# Minibinder design against tubulin-specific chaperone A

The target was tubulin-specific chaperone A from Mesangiospermae.

Target sequence: MATMRNLKIKTGTCKRIIKELHSYEKEVEREAAKTADMKEKGADSYDLKQQENVLAESRMMVPDCRKRLEAALADLKGTLGELEESEQKSGPEIDDARRTIVEGRP

Starting binder sequence: SDEEEEIENLEGYTPSEIEMLRRFQKRKRFLKSAKKISKELKELLASGKISEEEVKAVKLALFKAYERL

In silico complex, binder last:
Amino acid sequence: MATMRNLKIKTGTCKRIIKELHSYEKEVEREAAKTADMKEKGADSYDLKQQENVLAESRMMVPDCRKRLEAALADLKGTLGELEESEQKSGPEIDDARRTIVEGRP
Amino acid sequence: SDEEEEIENLEGYTPSEIEMLRRFQKRKRFLKSAKKISKELKELLASGKISEEEVKAVKLALFKAYERL
């Protein structure tokens, strides 16, 4: 049964995953730049392989995080829809959930 | 960067997702340790305490250990 408390919890879950996604995306940017710099400077081959593994791990986190966000957003949307069907259509929790859904769009 | 946020909250995760997150964190921690070890090896080489061949052997071992994670 959908409640405002459930909506708030699911909104919080989505917000945390969005923050994680942004963090992983920024990490990918940093590690890609570091890898490019190492290549330009002729870094040791094993050091470069180690850095390439770091970059690959960072890149893999993004699709997995997006998949988790998609599932969490679907769950949040379902809860929001149930509350709207029961005439609970406004309030800070509703507004926050709606903003979070927009923020989480691809 | 701060990576502690990736485990800070397990709310809403399935056991399979938790296992996956723990594996990624283990690999990242290993790579961070391997980087520190590689830096220490460079210092030992510069001070003459180890040879270039020993440095290469350790780096290769670290790479092979990573592949098994």
């Amino acid at each position: 049964m959908a409640t405002m408390r459930n909506l708030k919890i699911k909104t919080g879950t989505c917000k945390r995953i969005i923050k994680e996604l942004h963090s992983y995306e920024k990490e990918v940017e940093r590690e890609a730049a570091k890898t490019a710099d190492m290549k330009e400077k002729g870094a040791d081959s094993y050091d470069l392989k180690q850095q390439e593994n770091v970059l690959a791990e960072s890149r893999m986190m993004v699709p997995d995080c997006r998949k988790r966000l998609e599932a969490a957003l679907a769950d949040l949307k379902g809860t929001l829809g149930e509350l709207e069907e029961s005439e609970q259509k406004s309030g800070p929790e509703i507004d926050d959930a709606r903003r979070t859904i927009v923020e989480g769009r691809p | 960067s701060d990576e502690e946020e990736e485990i800070e909250n397990l709310e809403g995760y399935t056991p399979s997702e938790i296992e996956m997150l723990r594996r990624f964190q283990k690999r990242k921690r290993f790579l961070k340790s391997a980087k520190k070890i590689s830096k220490e090896l460079k210092e030992l080489l510069a001070s003459g305490k180890i040879s270039e061949e020993e440095v290469k052997a350790v780096k290769l071992a670290l790479f092979k250990a990573y592949e098994r994670l």

All structures and binding outcomes described here were predicted by computation, and none was measured.

## Round 1: positions 13, 27 and 66

The binder was mutated from Y to H at position 13, R to Y at position 27 and Y to R at position 66, and it underperformed the starting design in silico. The mutations lay in the N-terminal loop, the first helix and the second helix, respectively. Neither design could be placed on the target with confidence, so there were no reliable contacts to explain the decline.

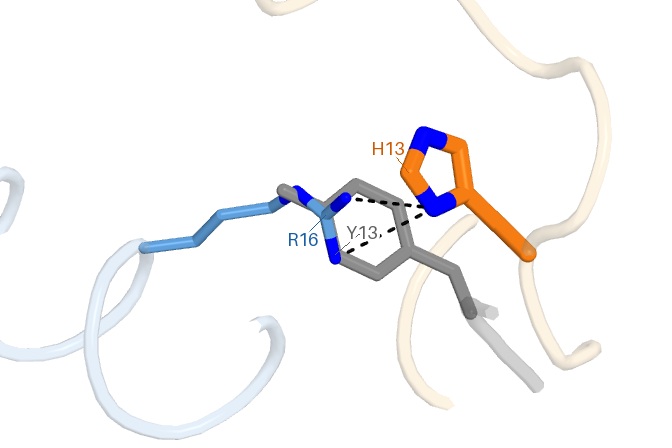
Y to H at binder position 13 near target R16, with the old binder overlaid on the new pose, the old side chain in gray, the new one in orange and target residues in blue. In every panel, a dashed line is a polar contact in that particular model; the description keeps to bonds found in a majority of the models.

## Round 2: position 11

Changing E to K at position 11 left in silico performance about level with the starting design. The mutation reversed a charge in the binder's N-terminal loop, but the binding pose remained uncertain, and it was not kept.

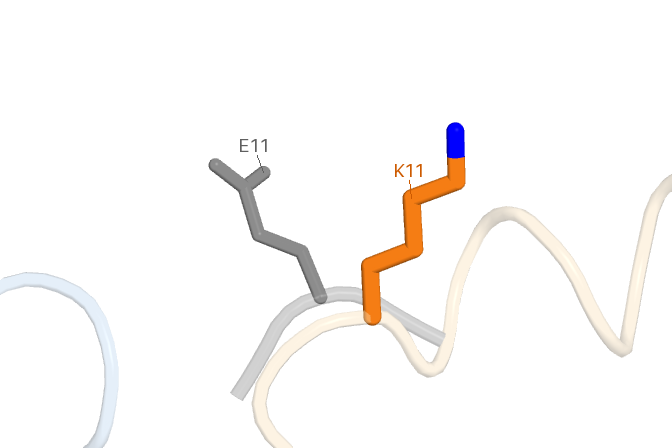
E to K at binder position 11, with the old binder overlaid on the new pose and no target residue near enough to draw.

## Round 3: positions 6, 13 and 31

A variant with E to K at position 6, Y to K at position 13 and L to I at position 31 roughly matched the starting design in silico. The lysines made the binder's loop more positive, while isoleucine kept a hydrophobic side chain on the first helix. No dependable pose emerged, and the starting sequence was retained.

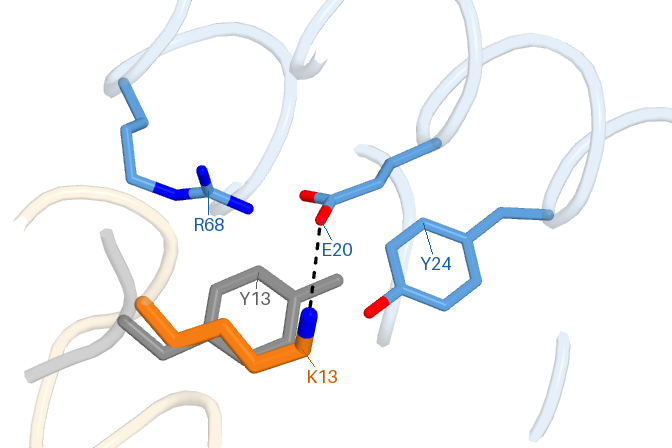
Y to K at binder position 13 with target E20, Y24 and R68, the old binder overlaid on the new pose.

## Round 4: position 9

N to D at position 9 made no appreciable difference in silico. It replaced an amide in the binder's loop with a negatively charged group of similar shape. The binder's placement was unresolved with either residue, and the mutation was set aside.

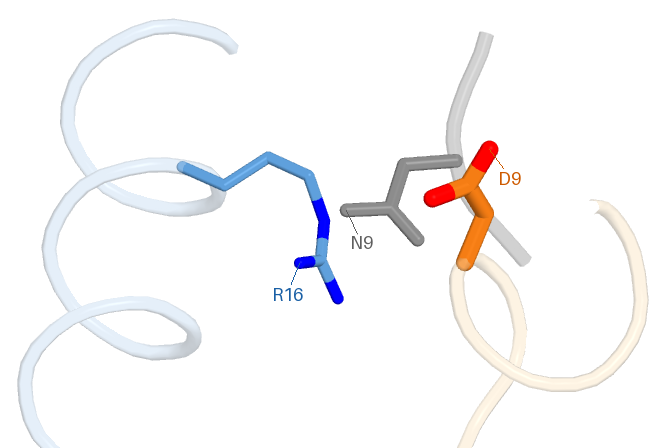
N to D at binder position 9, shown with target R16.

## Round 5: positions 17, 27 and 66

With E to L at position 17, R to L at position 27 and Y to W at position 66, the binder underperformed the starting design in silico. Leucines replaced charged residues on the first helix, and the second helix received a larger aromatic ring. The added hydrophobicity produced no trustworthy pose, leaving the cause of the drop unknown.

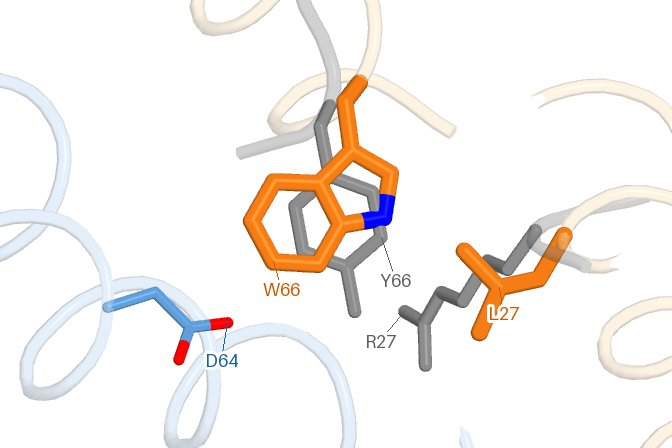
Y to W at binder position 66 and R to L at position 27 with target D64, the old binder overlaid on the new pose.

## Round 6: positions 5, 13 and 31

Mutating E to T at position 5, Y to Q at position 13 and L to Y at position 31 gave much the same in silico result as the starting design. The binder's loop traded a charge and a ring for neutral polar groups, and its first helix gained a ring. The pose was still uncertain, and none of these mutations was adopted.

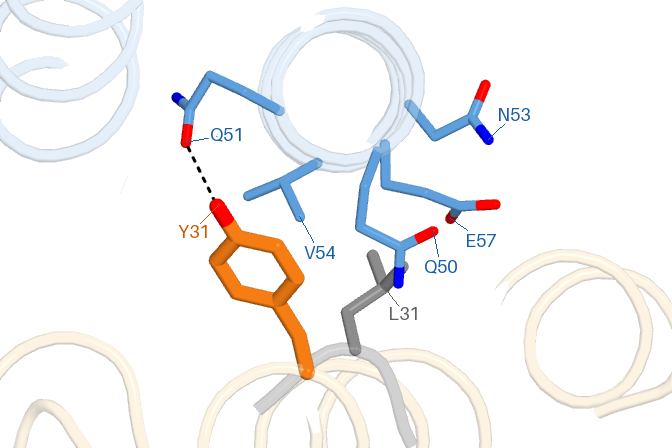
L to Y at binder position 31, shown with target Q50, Q51, N53, V54 and E57.

## Round 7: positions 6, 13 and 31

The combination of E to D at position 6, Y to W at position 13 and L to K at position 31 underperformed the starting design in silico. It shortened an acidic side chain and enlarged a ring in the binder's loop, and put a charge at a hydrophobic position on the first helix. Without a reliable pose, the loss could not be traced to any of them.

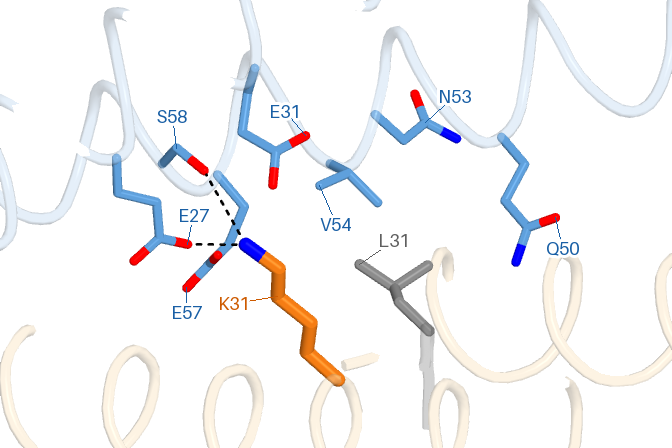
L to K at binder position 31, shown with target E27, E31, Q50, N53, V54, E57 and S58.

## Round 8: position 1

In silico performance stayed about the same after S to H at position 1. Placing an imidazole ring at the binder's N-terminal tip did not settle the pose, and the starting design remained the best design so far.

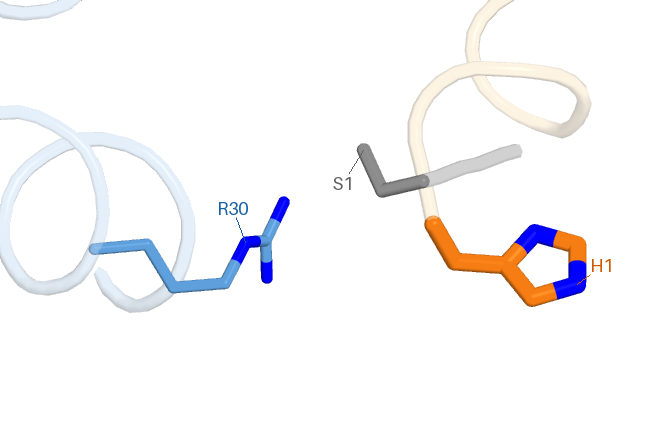
S to H at binder position 1, shown with target R30.

## Round 9: positions 6, 31 and 38

This round combined E to Q at position 6, L to I at position 31 and S to Q at position 38, and the result underperformed the starting design in silico. The binder's loop lost a charge, while its first helix gained a β-branched residue and a longer polar one. Again, no contacts were certain enough to account for the outcome.

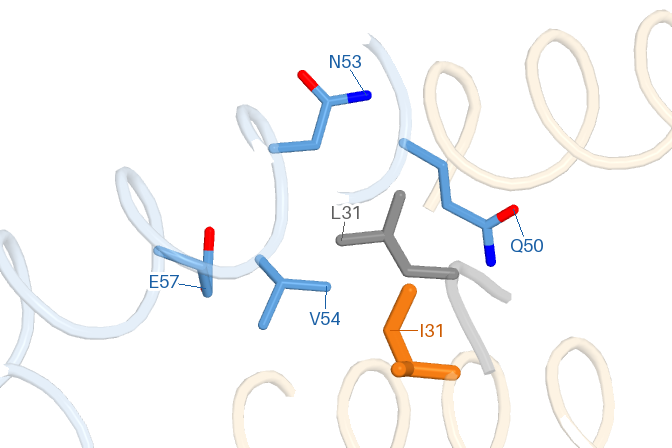
L to I at binder position 31, shown with target Q50, N53, V54 and E57.

## Round 10: position 35

The binder with K to Q at position 35 outperformed the starting design in silico by a wide margin. The lysine version had lacked a convincing pose, whereas the new glutamine on the first helix formed a hydrogen bond with target Q51.

A glutamine amide can both donate and accept hydrogen bonds, which probably suited this glutamine-bearing patch of the target helix. Removing a positive charge near target K34 may also have helped. Whatever the mechanism, the gain belonged to this single mutation, and the variant became the best design so far.

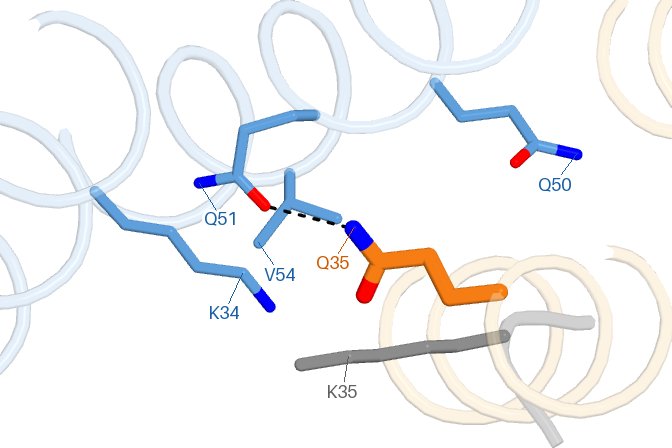
K to Q at binder position 35, shown with target K34, Q50, Q51 and V54.

## Round 11: positions 9, 25 and 28

Adding N to D at position 9, Q to L at position 25 and K to R at position 28 gave a binder that outperformed the best design so far in silico. Loop position 9 only grazed target R16 before and after, and position 25 on the first helix had no persistent contact in either form. Binder R28 kept the lysine's salt bridge to target E27 but gave up its packing against target E57 and its hydrogen bond to target S58.

The pose also moved. Binder M20 now packed against target M61, binder R23 formed a salt bridge with target E57, and binder F24 gained contact with target Y24 while leaving target M60. Binder Y13 lost its hold on target R68. The mutated residues' own contacts did not explain the gain, which may have come from this rearrangement. All three mutations were carried forward.

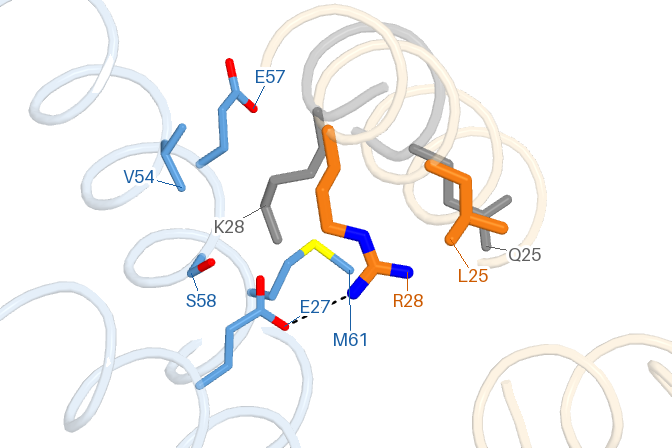
K to R at binder position 28 and Q to L at position 25, shown with target E27, V54, E57, S58 and M61.

## Round 12: position 60

L to K at position 60 performed about as well in silico as the best design so far. The leucine on the binder's second helix had packed against target Y46, while the lysine made only glancing contact with that ring. This suggested that the leucine's packing was not essential by itself, but with nothing gained, it stayed in place.

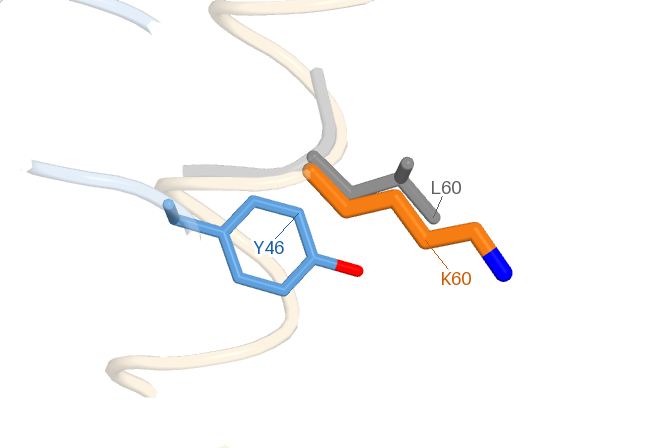
L to K at binder position 60, shown with target Y46.

## Round 13: positions 3, 24 and 38

E to D at position 3, F to M at position 24 and S to T at position 38 together outperformed the best design so far in silico. Loop position 3 had no lasting target contact with either residue. On the first helix, T38 preserved the serine's hydrogen bond to target Q50. Binder F24 had packed against target Y24, E57 and M61, whereas its replacement M24 rested against target M60.

The pose shifted, and the binder's loop made new contacts: E5 hydrogen-bonded to target Y24, I7 packed against target R68, and D9 packed against target I17. The hydrogen bond from binder Y13 to target E20 disappeared, as did the packing of binder E17 on target R68 and binder M20 on target M61. A flexible methionine may have allowed a fit that the rigid ring did not, although no variant tested it alone. The three mutations were kept.

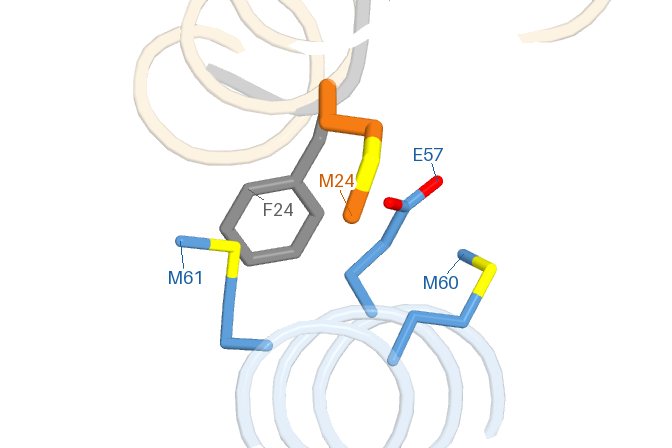
F to M at binder position 24 with target E57, M60 and M61, the old binder overlaid on the new pose.

## Round 14: positions 13, 59 and 60

After Y to D at position 13, K to H at position 59 and L to N at position 60, the binder heavily underperformed the best design so far in silico. Y13 in its loop had hydrogen-bonded to target D64 and packed against target K67 and R68, but aspartate held none of these contacts. On the second helix, H59 still packed against target Y46 but lost the lysine's salt bridges to target D44 and D47. N60 no longer engaged target Y46.

The binder moved, losing loop contacts with target T13, Y24 and R68, and new contacts with target E31, Q50 and E57 did not compensate. A short acid probably fitted poorly beside target D64, and a mostly neutral histidine was probably a weak partner for the target's aspartates. Since reduced packing at position 60 had been tolerated in round 12, positions 13 and 59 were the likelier causes, though neither was isolated. The variant was discarded.

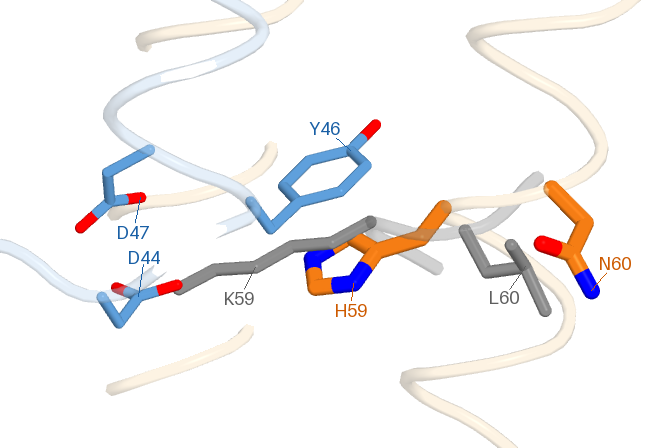
K to H at binder position 59 and L to N at position 60, shown with target D44, Y46 and D47.

## Round 15: position 2

With D to P at position 2, the binder was on a par in silico with the best design so far. The aspartate near the tip of the loop had made no stable contact, while proline packed against target E20, S23 and Y24. The hydrogen bond to target Y24 passed from binder E5 to binder D3. The extra packing brought no clear predicted benefit, perhaps because this end of the chain was mobile, and it was not retained.

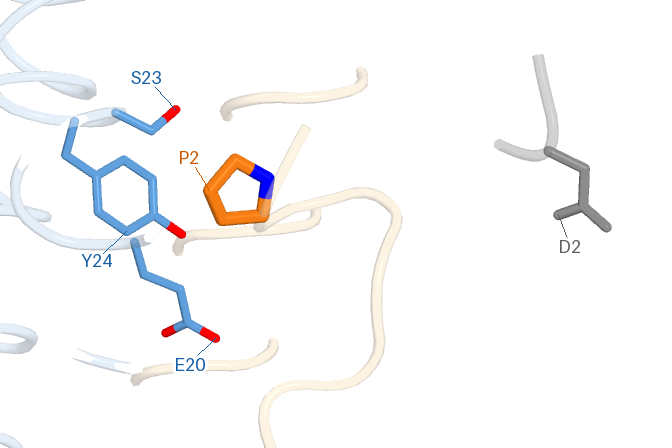
D to P at binder position 2 with target E20, S23 and Y24, the old binder overlaid on the new pose.

## Round 16: positions 25, 28 and 56

A design carrying L to M at position 25, R to V at position 28 and K to D at position 56 underperformed the best design so far in silico. In that design's parent, L25 and R28 on the first helix both packed against target M61, and R28 formed a salt bridge with target E27. M25 only brushed target M61, while the short, uncharged V28 packed against target E57 instead. On the second helix, D56 lost the lysine's faint contact with target Y46.

The pose changed, with binder K32 forming salt bridges to target E27 and E31 and binder Y13 hydrogen-bonding to target E20. Loop contacts with target T13, Y24 and R68 were lost. Poorer packing around target M61 and the displaced loop plausibly contributed to the decline, but the mutations' effects could not be separated, and none was kept.

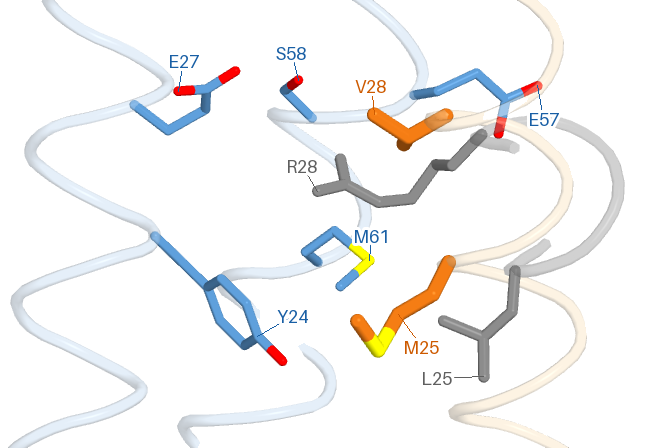
R to V at binder position 28 and L to M at position 25, shown with target Y24, E27, E57, S58 and M61.

## The best design and what the predictions favored

The best design overall came from round 13 and combined the mutations of rounds 10, 11 and 13. It far outperformed the starting design in silico and had a confidently predicted interface.

Final binder sequence: SDDEEEIEDLEGYTPSEIEMLRRMLKRRRFLKSAQKITKELKELLASGKISEEEVKAVKLALFKAYERL

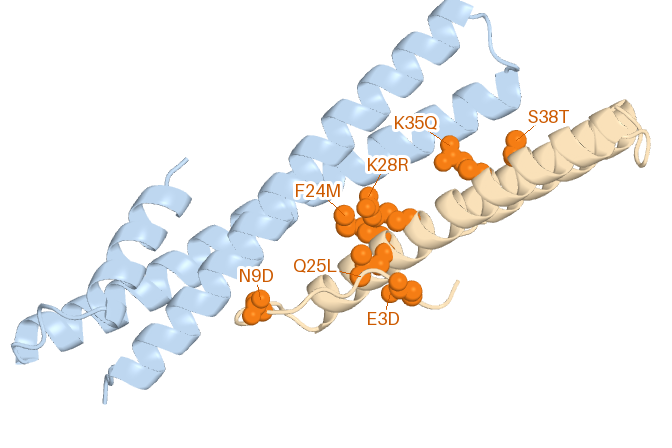
The whole final complex, with the target in pale blue, the binder in pale orange and the side chains that differ from the start as orange spheres.

The predictions most clearly favored glutamine over lysine at binder position 35, where it packed against target Q50 and hydrogen-bonded to target Q51. Support for the other positions came from modelled contacts and grouped mutations. The binder's first helix offered a hydroxyl at position 38 to target Q50, and hydrophobic side chains at 24 for target M60, at 25 for target M61 and at 31 for target N53, V54 and E57.

Charge pairing surrounded this packing. Binder R27, R28 and K42 met target E57, E27 and D47, respectively, and binder E17 met target K67. On the second helix, the favored design paired K59 with target D44 and D47, laid F63 against target K49, and used Y66 to pack against target N53 and hydrogen-bond to target E57. In the loop, Y13 supplied a hydroxyl-bearing ring for target D64, K67 and R68, supported by I7 on target R68, D9 at target T13, R16 and I17, and E5 at target Y24.

The predictions argued against lysine at binder position 35, and against mutation sets that removed the ring at 13 along with the positive charge at 59, or the long basic side chain at 28 along with the leucine at 25. Binder positions 2 and 60 each tolerated the single substitution tested there, so packing at those sites appeared to matter less.